Client: The target is the Legionella histone-lysine N-methyltransferase, H3 lysine-79 specific.

Target sequence: MASYWRIKRWHHALAIQSHLPVFNNLYHDINGYQLSRQARATHDGLEFIYGEIEFLSFIALLSLTKPDKNTLFYDLGSGTGKAVLACTMVYSVHKAVGIEYFPALHHCAQKQAQQLAQQPAYAQQSKAIEFIRNDFFNEPLIHATLIFINATTLFGNTWERLVAHLESQAKQATIITTSKALHSPYFKISHQTQVSMSWGIVWAYIHIPVATLTKQLENIE

Starting minibinder: KTLSEAYEKYREELEQFARDVERAKNDEEARRIAEEFMRYLKENLDREEFKFVQFIAIFIEGEYR

Consultant: All structures and binding changes here come from a model's predictions for each variant, not from measurements.

Client: The first candidate is Lys51Leu/Ile56Phe. Binder Lys51 grazes target Glu54 and Leu56, while Ile56 rests on target Trp10. What happens?

Consultant: Computed binding goes up sharply, and both swaps are kept. Leu51 settles against target Glu54, and Phe56 meets target Arg9 and Ala13. Larger nonpolar contacts may help, though neither swap can be credited alone.

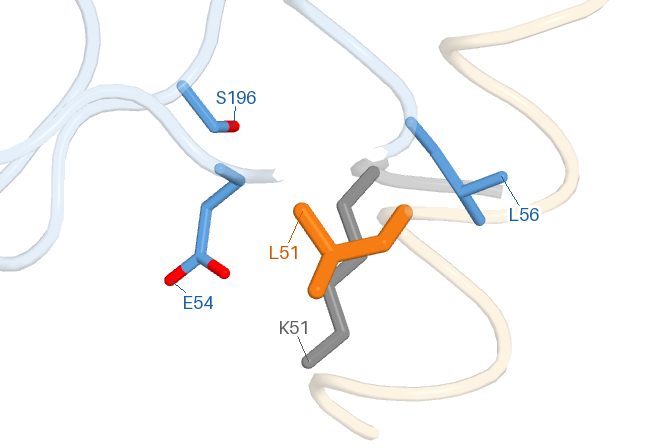
Lys51Leu near target Glu54, Leu56 and Ser196, with the old side chain gray, the new one orange and target residues blue. These views use one predicted model apiece and draw its polar contacts as dashes; the text goes by what most predictions agree on, which may be fewer bonds.

Client: What about Phe59Leu? The ring touches target Arg9, His12, Ala60, Ser63 and Leu64.

Consultant: It comes out ahead in the prediction and joins the best design so far. Leucine retains only target Arg9 and Ala60. A smaller side chain may seat the helix more comfortably, but the contacts alone don't explain the gain.

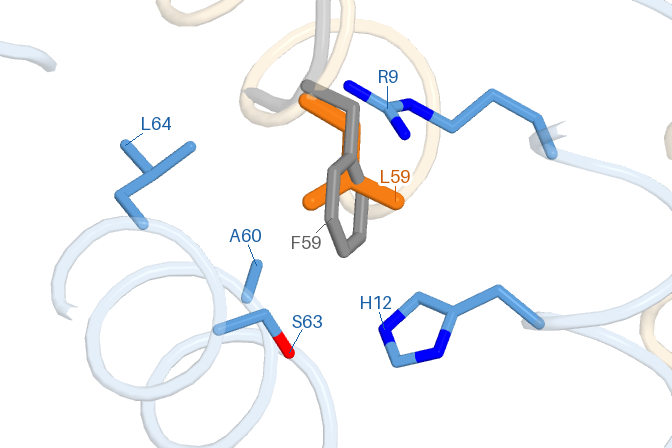
Phe59Leu among target Arg9, His12, Ala60, Ser63 and Leu64.

Client: And Ser4Arg/Phe56Ile? Ser4 contacts target Trp10 and Gln17; Phe56 now lies against target Trp5 and Ala13.

Consultant: The pair is predicted to be neutral and isn't kept. Arg4 only brushes target Leu14, and Ile56 target Trp10. The ring at binder position 56 therefore seems dispensable in this setting.

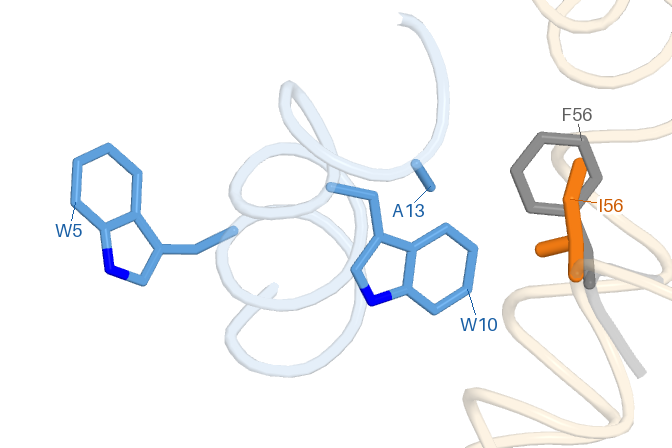
Phe56Ile beside target Trp5, Trp10 and Ala13.

Client: How does Leu3Asn/Tyr7Arg/Tyr64His/Arg65Leu fare? Leu3 touches target Ile16, Gln17 and Leu56, and Tyr7 target Trp5, Arg6 and Trp10. Tyr64 meets target Met1, while Arg65 skims target Ser190 and His191.

Consultant: The modelled interaction gets much weaker. Asn3 and His64 find no lasting partner, Arg7 hardly reaches target Trp10 and Leu14, and Leu65 leans on target His191. Losing the first helix's hydrophobic contacts is a plausible cause, though four swaps cloud the picture.

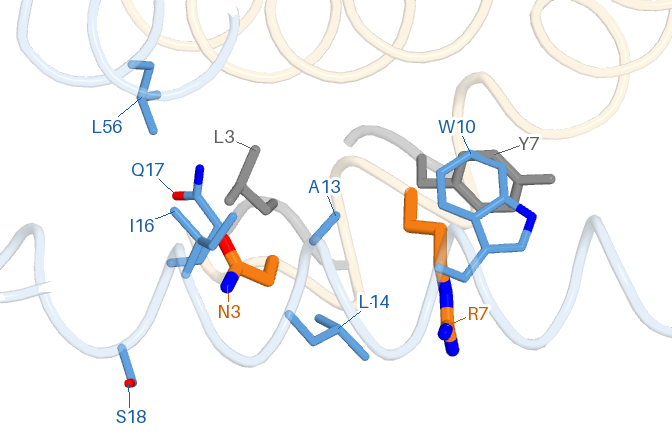
Leu3Asn and Tyr7Arg near target Trp10, Ile16, Gln17 and Leu56.

Client: Consider Arg11Glu/Ala34Ile/Glu61Val/Glu63Ala. Arg11 sits against target Arg6, and Ala34 grazes target Gln194. Glu61 hydrogen-bonds to target Thr193; Glu63 touches target Trp5 and forms a salt bridge with target Arg9.

Consultant: Computed binding goes up, so all four enter the best design so far. Ile34 reaches target Gln194 and Trp203, Val61 rests on target Thr193, and Ala63 stays by target Trp5. Glu11 has no regular partner, but a meeting of positive charges is gone. That relief, or better packing on the target's strands, could be responsible.

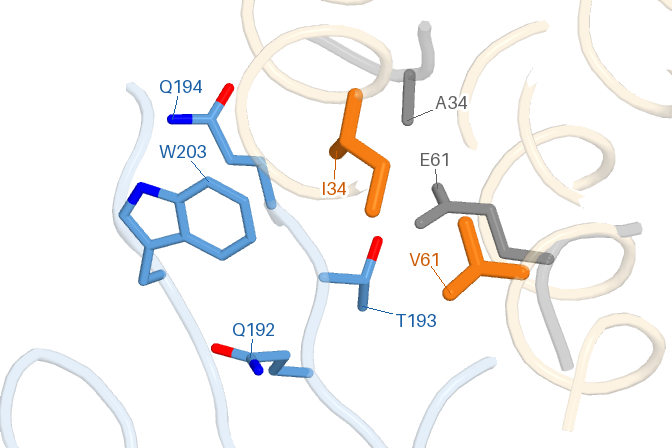
Glu61Val and Ala34Ile by target Gln192, Thr193, Gln194 and Trp203.

Client: What of Glu35Leu/Phe55Trp/Ile58Asn/Val61Asn? Glu35 touches target Gln194 and hydrogen-bonds to target Trp203. Phe55 contacts target Ile16, Leu56 and Ala60; Ile58 contacts target Ser57, Ala60, Thr193 and Val195; Val61 meets target Thr193.

Consultant: This falls far behind in the prediction, and the model cannot place the binder reliably. There are no new contacts to trust, but extra bulk and polar groups may disrupt the largely nonpolar center.

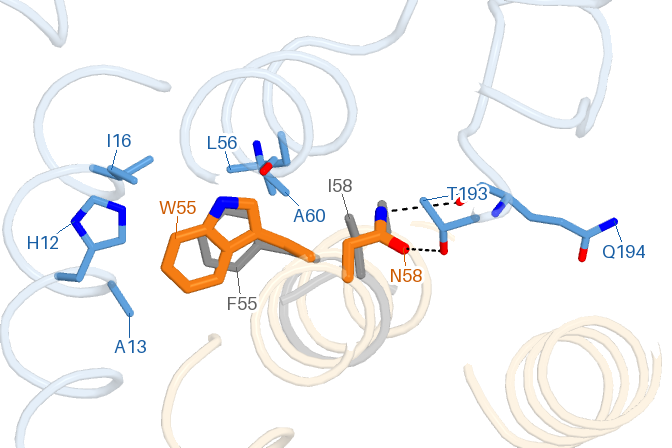
Phe55Trp and Ile58Asn near target Ile16, Leu56, Ala60 and Thr193.

Client: And Glu35His/Ile58Met, starting from those same Glu35 and Ile58 contacts?

Consultant: It is predicted to be strongly deleterious. His35 hydrogen-bonds to target Gln194 but loses target Trp203. Met58 trades target Thr193 for target Leu61, and binder Gln54 and Val61 also lose strand contacts. Either swap could loosen the hold on the strands.

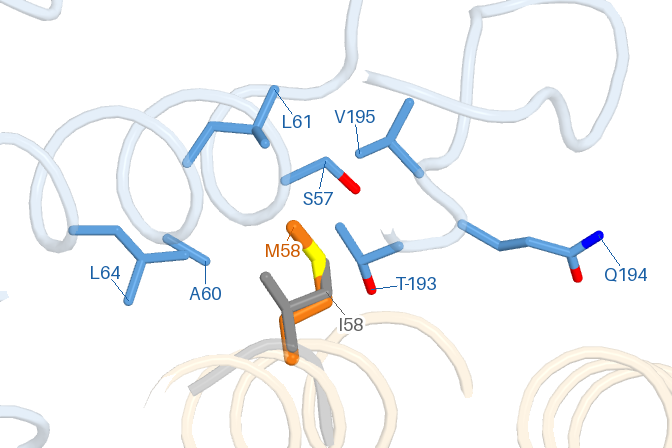
Ile58Met among target Ser57, Ala60, Leu61, Thr193 and Val195.

Client: Take Ile34Lys/Gly62Ser. Ile34 lies on target Gln194 and Trp203, and Gly62's backbone hydrogen-bonds to target His191.

Consultant: Computed binding drops steeply, and the binder shifts position. Lys34 just grazes target His191, while Ser62 meets target Ser63, Leu64 and Lys66. Lysine may suit the tryptophan patch poorly, or position 62 may lack room for a side chain.

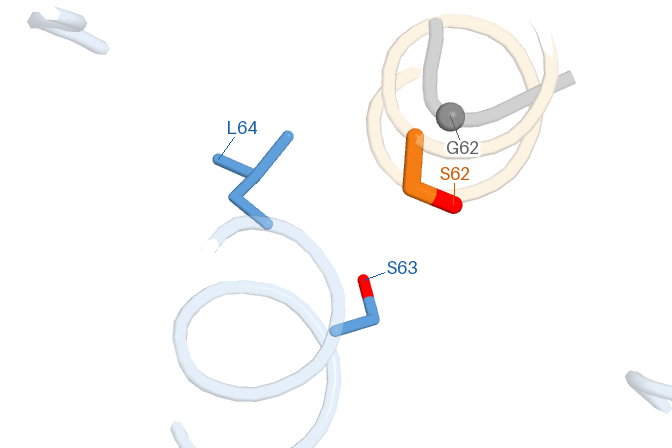
Gly62Ser near target Ser63 and Leu64, with the old binder laid onto the new pose.

Client: What does Ala63Phe do? The alanine touches target Trp5.

Consultant: The modelled interaction is essentially unchanged, so alanine stays. Phe63 lies against target Arg6 instead, suggesting an edge position that accepts bulk without rewarding it.

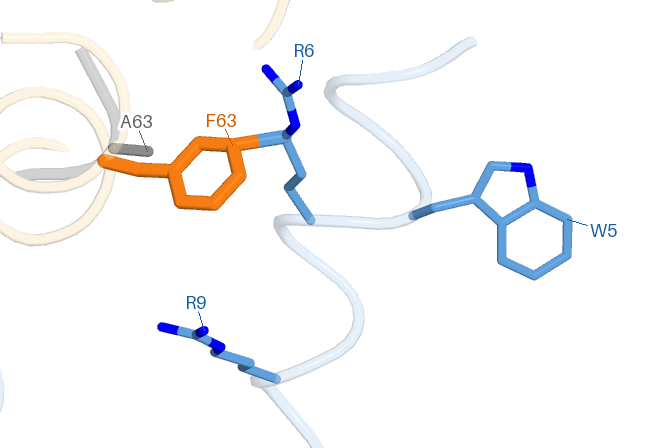
Ala63Phe beside target Trp5, Arg6 and Arg9.

Client: How about Ser4Ala/Arg47Tyr/Phe52Met/Gln54Asn? Ser4 now skims target Leu14. Arg47 bonds to target Glu54 and Met197's backbone, Phe52 touches target Leu20 and Leu56, and Gln54 contacts target Val195 and hydrogen-bonds to target Ser57 and Ser196.

Consultant: They come out level in the prediction and aren't adopted. Ala4 meets target Trp10, Tyr47 hydrogen-bonds to target Glu54, and Met52 makes only light contact. Asn54 keeps both serine bonds and adds bonds to the target's backbone. The preserved polar links may explain the tolerance.

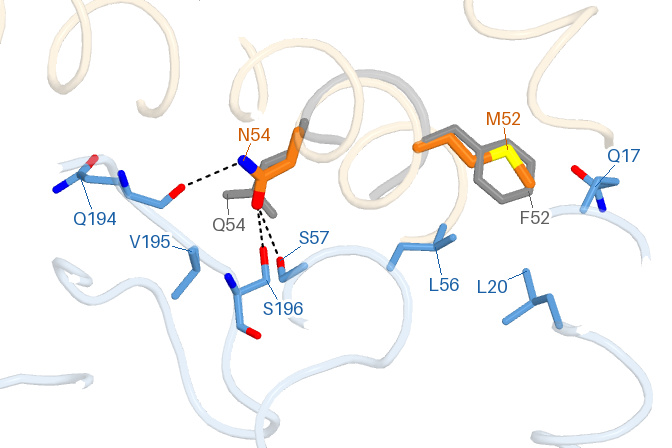
Gln54Asn and Phe52Met near target Leu20, Leu56, Ser57 and Ser196.

Client: And Ser4Asn, from that light touch on target Leu14?

Consultant: It is predicted to be neutral, so serine remains. Asn4 hydrogen-bonds to target Trp10, but a bond at the rim may gain little over bonding to water.

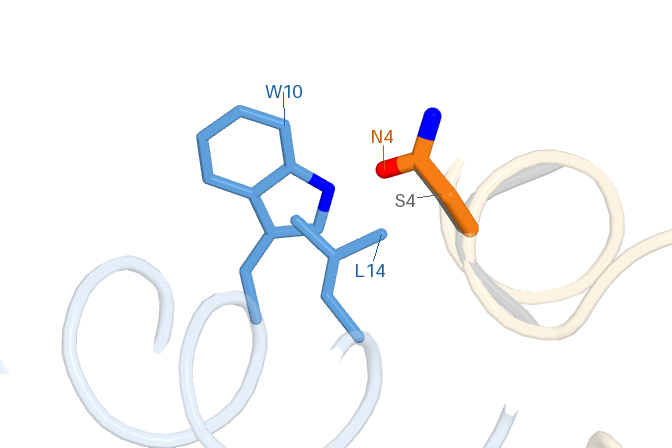
Ser4Asn beside target Trp10 and Leu14.

Client: What about Glu15Arg? Glu15 forms a salt bridge with target Arg6.

Consultant: Computed binding holds steady, and the swap isn't kept. Arg15 puts a like charge near target Arg6, so this pairing apparently contributes little, perhaps because water screens it.

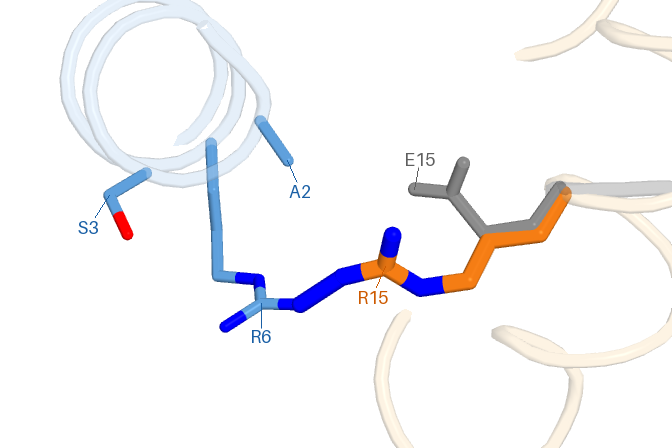
Glu15Arg near target Ala2, Ser3 and Arg6.

Client: And Ile58Trp? Ile58 sits among target Ser57, Ala60, Thr193 and Val195.

Consultant: The modelled interaction gets far weaker, with no dependable placement of the binder. This single swap shows that position 58 matters in the prediction. Tryptophan is probably too large for the space between the target's helix and strand.

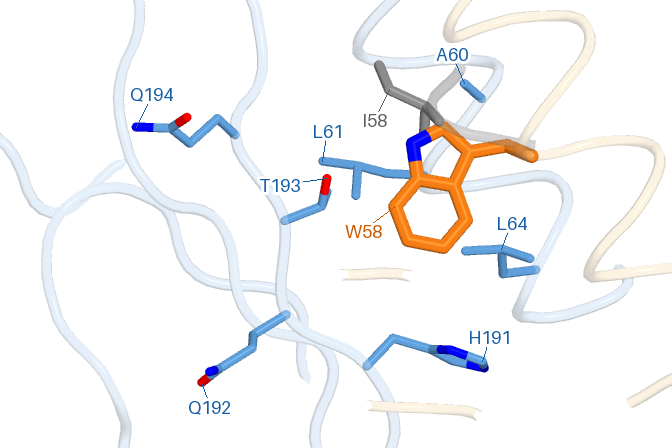
Ile58Trp among target Ala60, Leu61, Leu64 and Thr193.

Client: Consider Asp27Trp/Phe55Asn/Leu59Gln/Ile60Leu. Asp27 grazes target Gln192, Phe55 covers target Ile16, Leu56 and Ala60, Leu59 touches target Ala60, and Ile60 has no regular partner.

Consultant: It comes out behind in the prediction. Trp27 meets target His191 and Gln192, Leu60 reaches target Arg9, and Gln59 stays on target Ala60, but Asn55 only brushes the patch the ring covered. Lost hydrophobic burial may outweigh the additions.

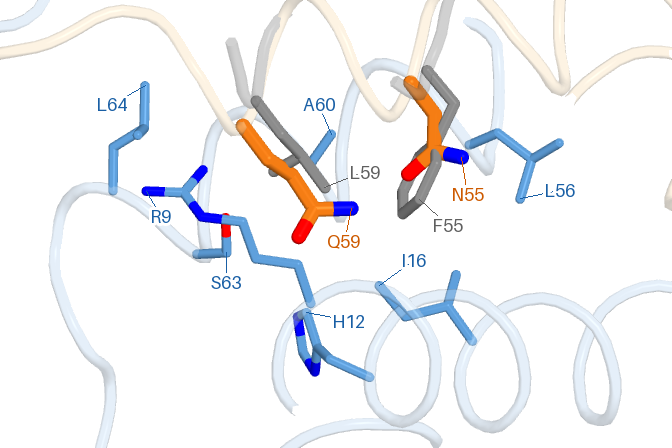
Leu59Gln and Phe55Asn near target Ile16, Leu56 and Ala60.

Client: What happens with Glu11Asp/Arg47Tyr? Glu11 has no lasting contact; Arg47 forms a salt bridge with target Glu54 and bonds to target Met197's backbone.

Consultant: Computed binding hardly moves, and neither swap is kept. Asp11 stays free, while Tyr47 rests against target Glu54 and hydrogen-bonds to it, apparently an adequate substitute for the salt bridge.

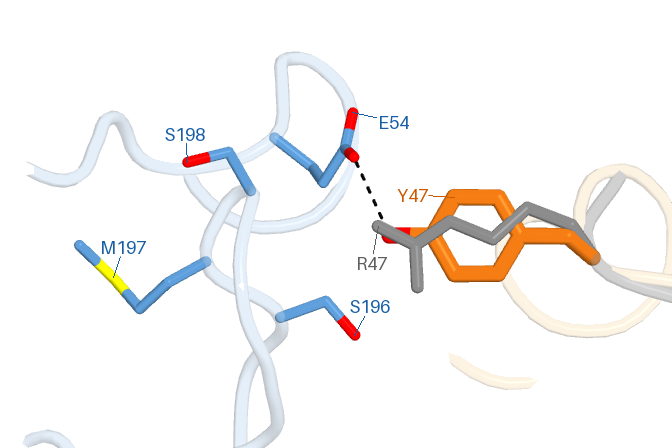
Arg47Tyr by target Glu54, Ser196, Met197 and Ser198.

Client: And Ile34Thr/Ala63Glu? Ile34 contacts target Gln194 and Trp203, and Ala63 target Trp5.

Consultant: This candidate is predicted to be neutral and isn't adopted. Thr34 keeps both partners, while Glu63 skims target Trp5, Lys8 and Arg9. Threonine branches like isoleucine, so shape may matter most at position 34.

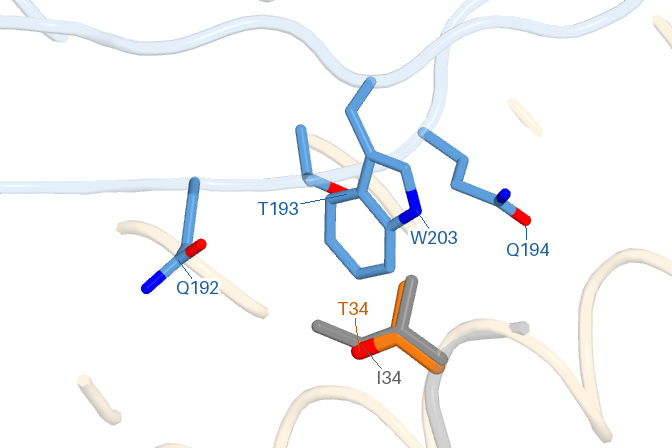
Ile34Thr by target Gln192, Thr193, Gln194 and Trp203.

Client: Which design is best overall?

Consultant: The one carrying Arg11Glu/Ala34Ile/Lys51Leu/Ile56Phe/Phe59Leu/Glu61Val/Glu63Ala. Its predicted binding is far stronger than the starting design's, and the model is confident in the interface.

Final sequence: KTLSEAYEKYEEELEQFARDVERAKNDEEARRIIEEFMRYLKENLDREEFLFVQFFAILIVGAYR

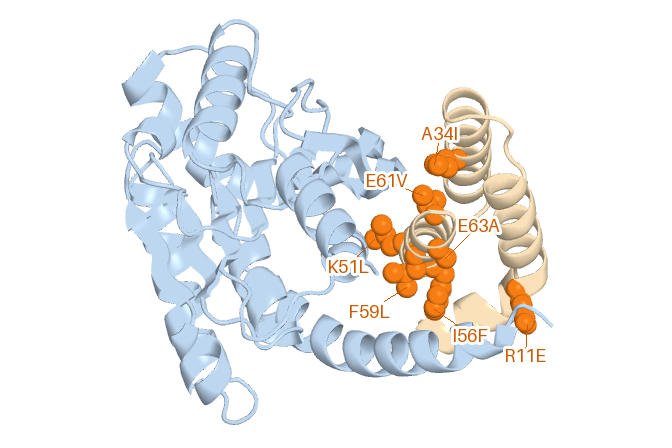
The whole final complex, with the target pale blue, the binder pale orange and side chains that differ from the start as orange spheres.

Client: So what does this target want from a binder?

Consultant: The predictions favor a closely fitted hydrophobic center on the binder's third helix: Ile58 between target Ala60 and Val195, Phe55 over target Ile16 and Leu56, and leucine rather than phenylalanine at 59. The evidence is firmest at 58 and 59, where single swaps changed the outcome.

Combined swaps suggest keeping binder Leu3 and Tyr7 against the target's helices, and Leu51 by target Glu54. Along the target's strands, they favor a branched residue at binder position 34, Glu35, Val61 and Gly62. An amide at binder position 54 reaches target Ser57 and Ser196, and either arginine or tyrosine at 47 serves target Glu54. Binder positions 4, 15 and 63 look permissive.

The predictions argue against tryptophan at 58 and, less directly, against polar replacements at 3, 55 and 58, methionine at 58, lysine at 34 or serine at 62. Extra contacts at the rim bring little computed benefit, so the central fit comes first.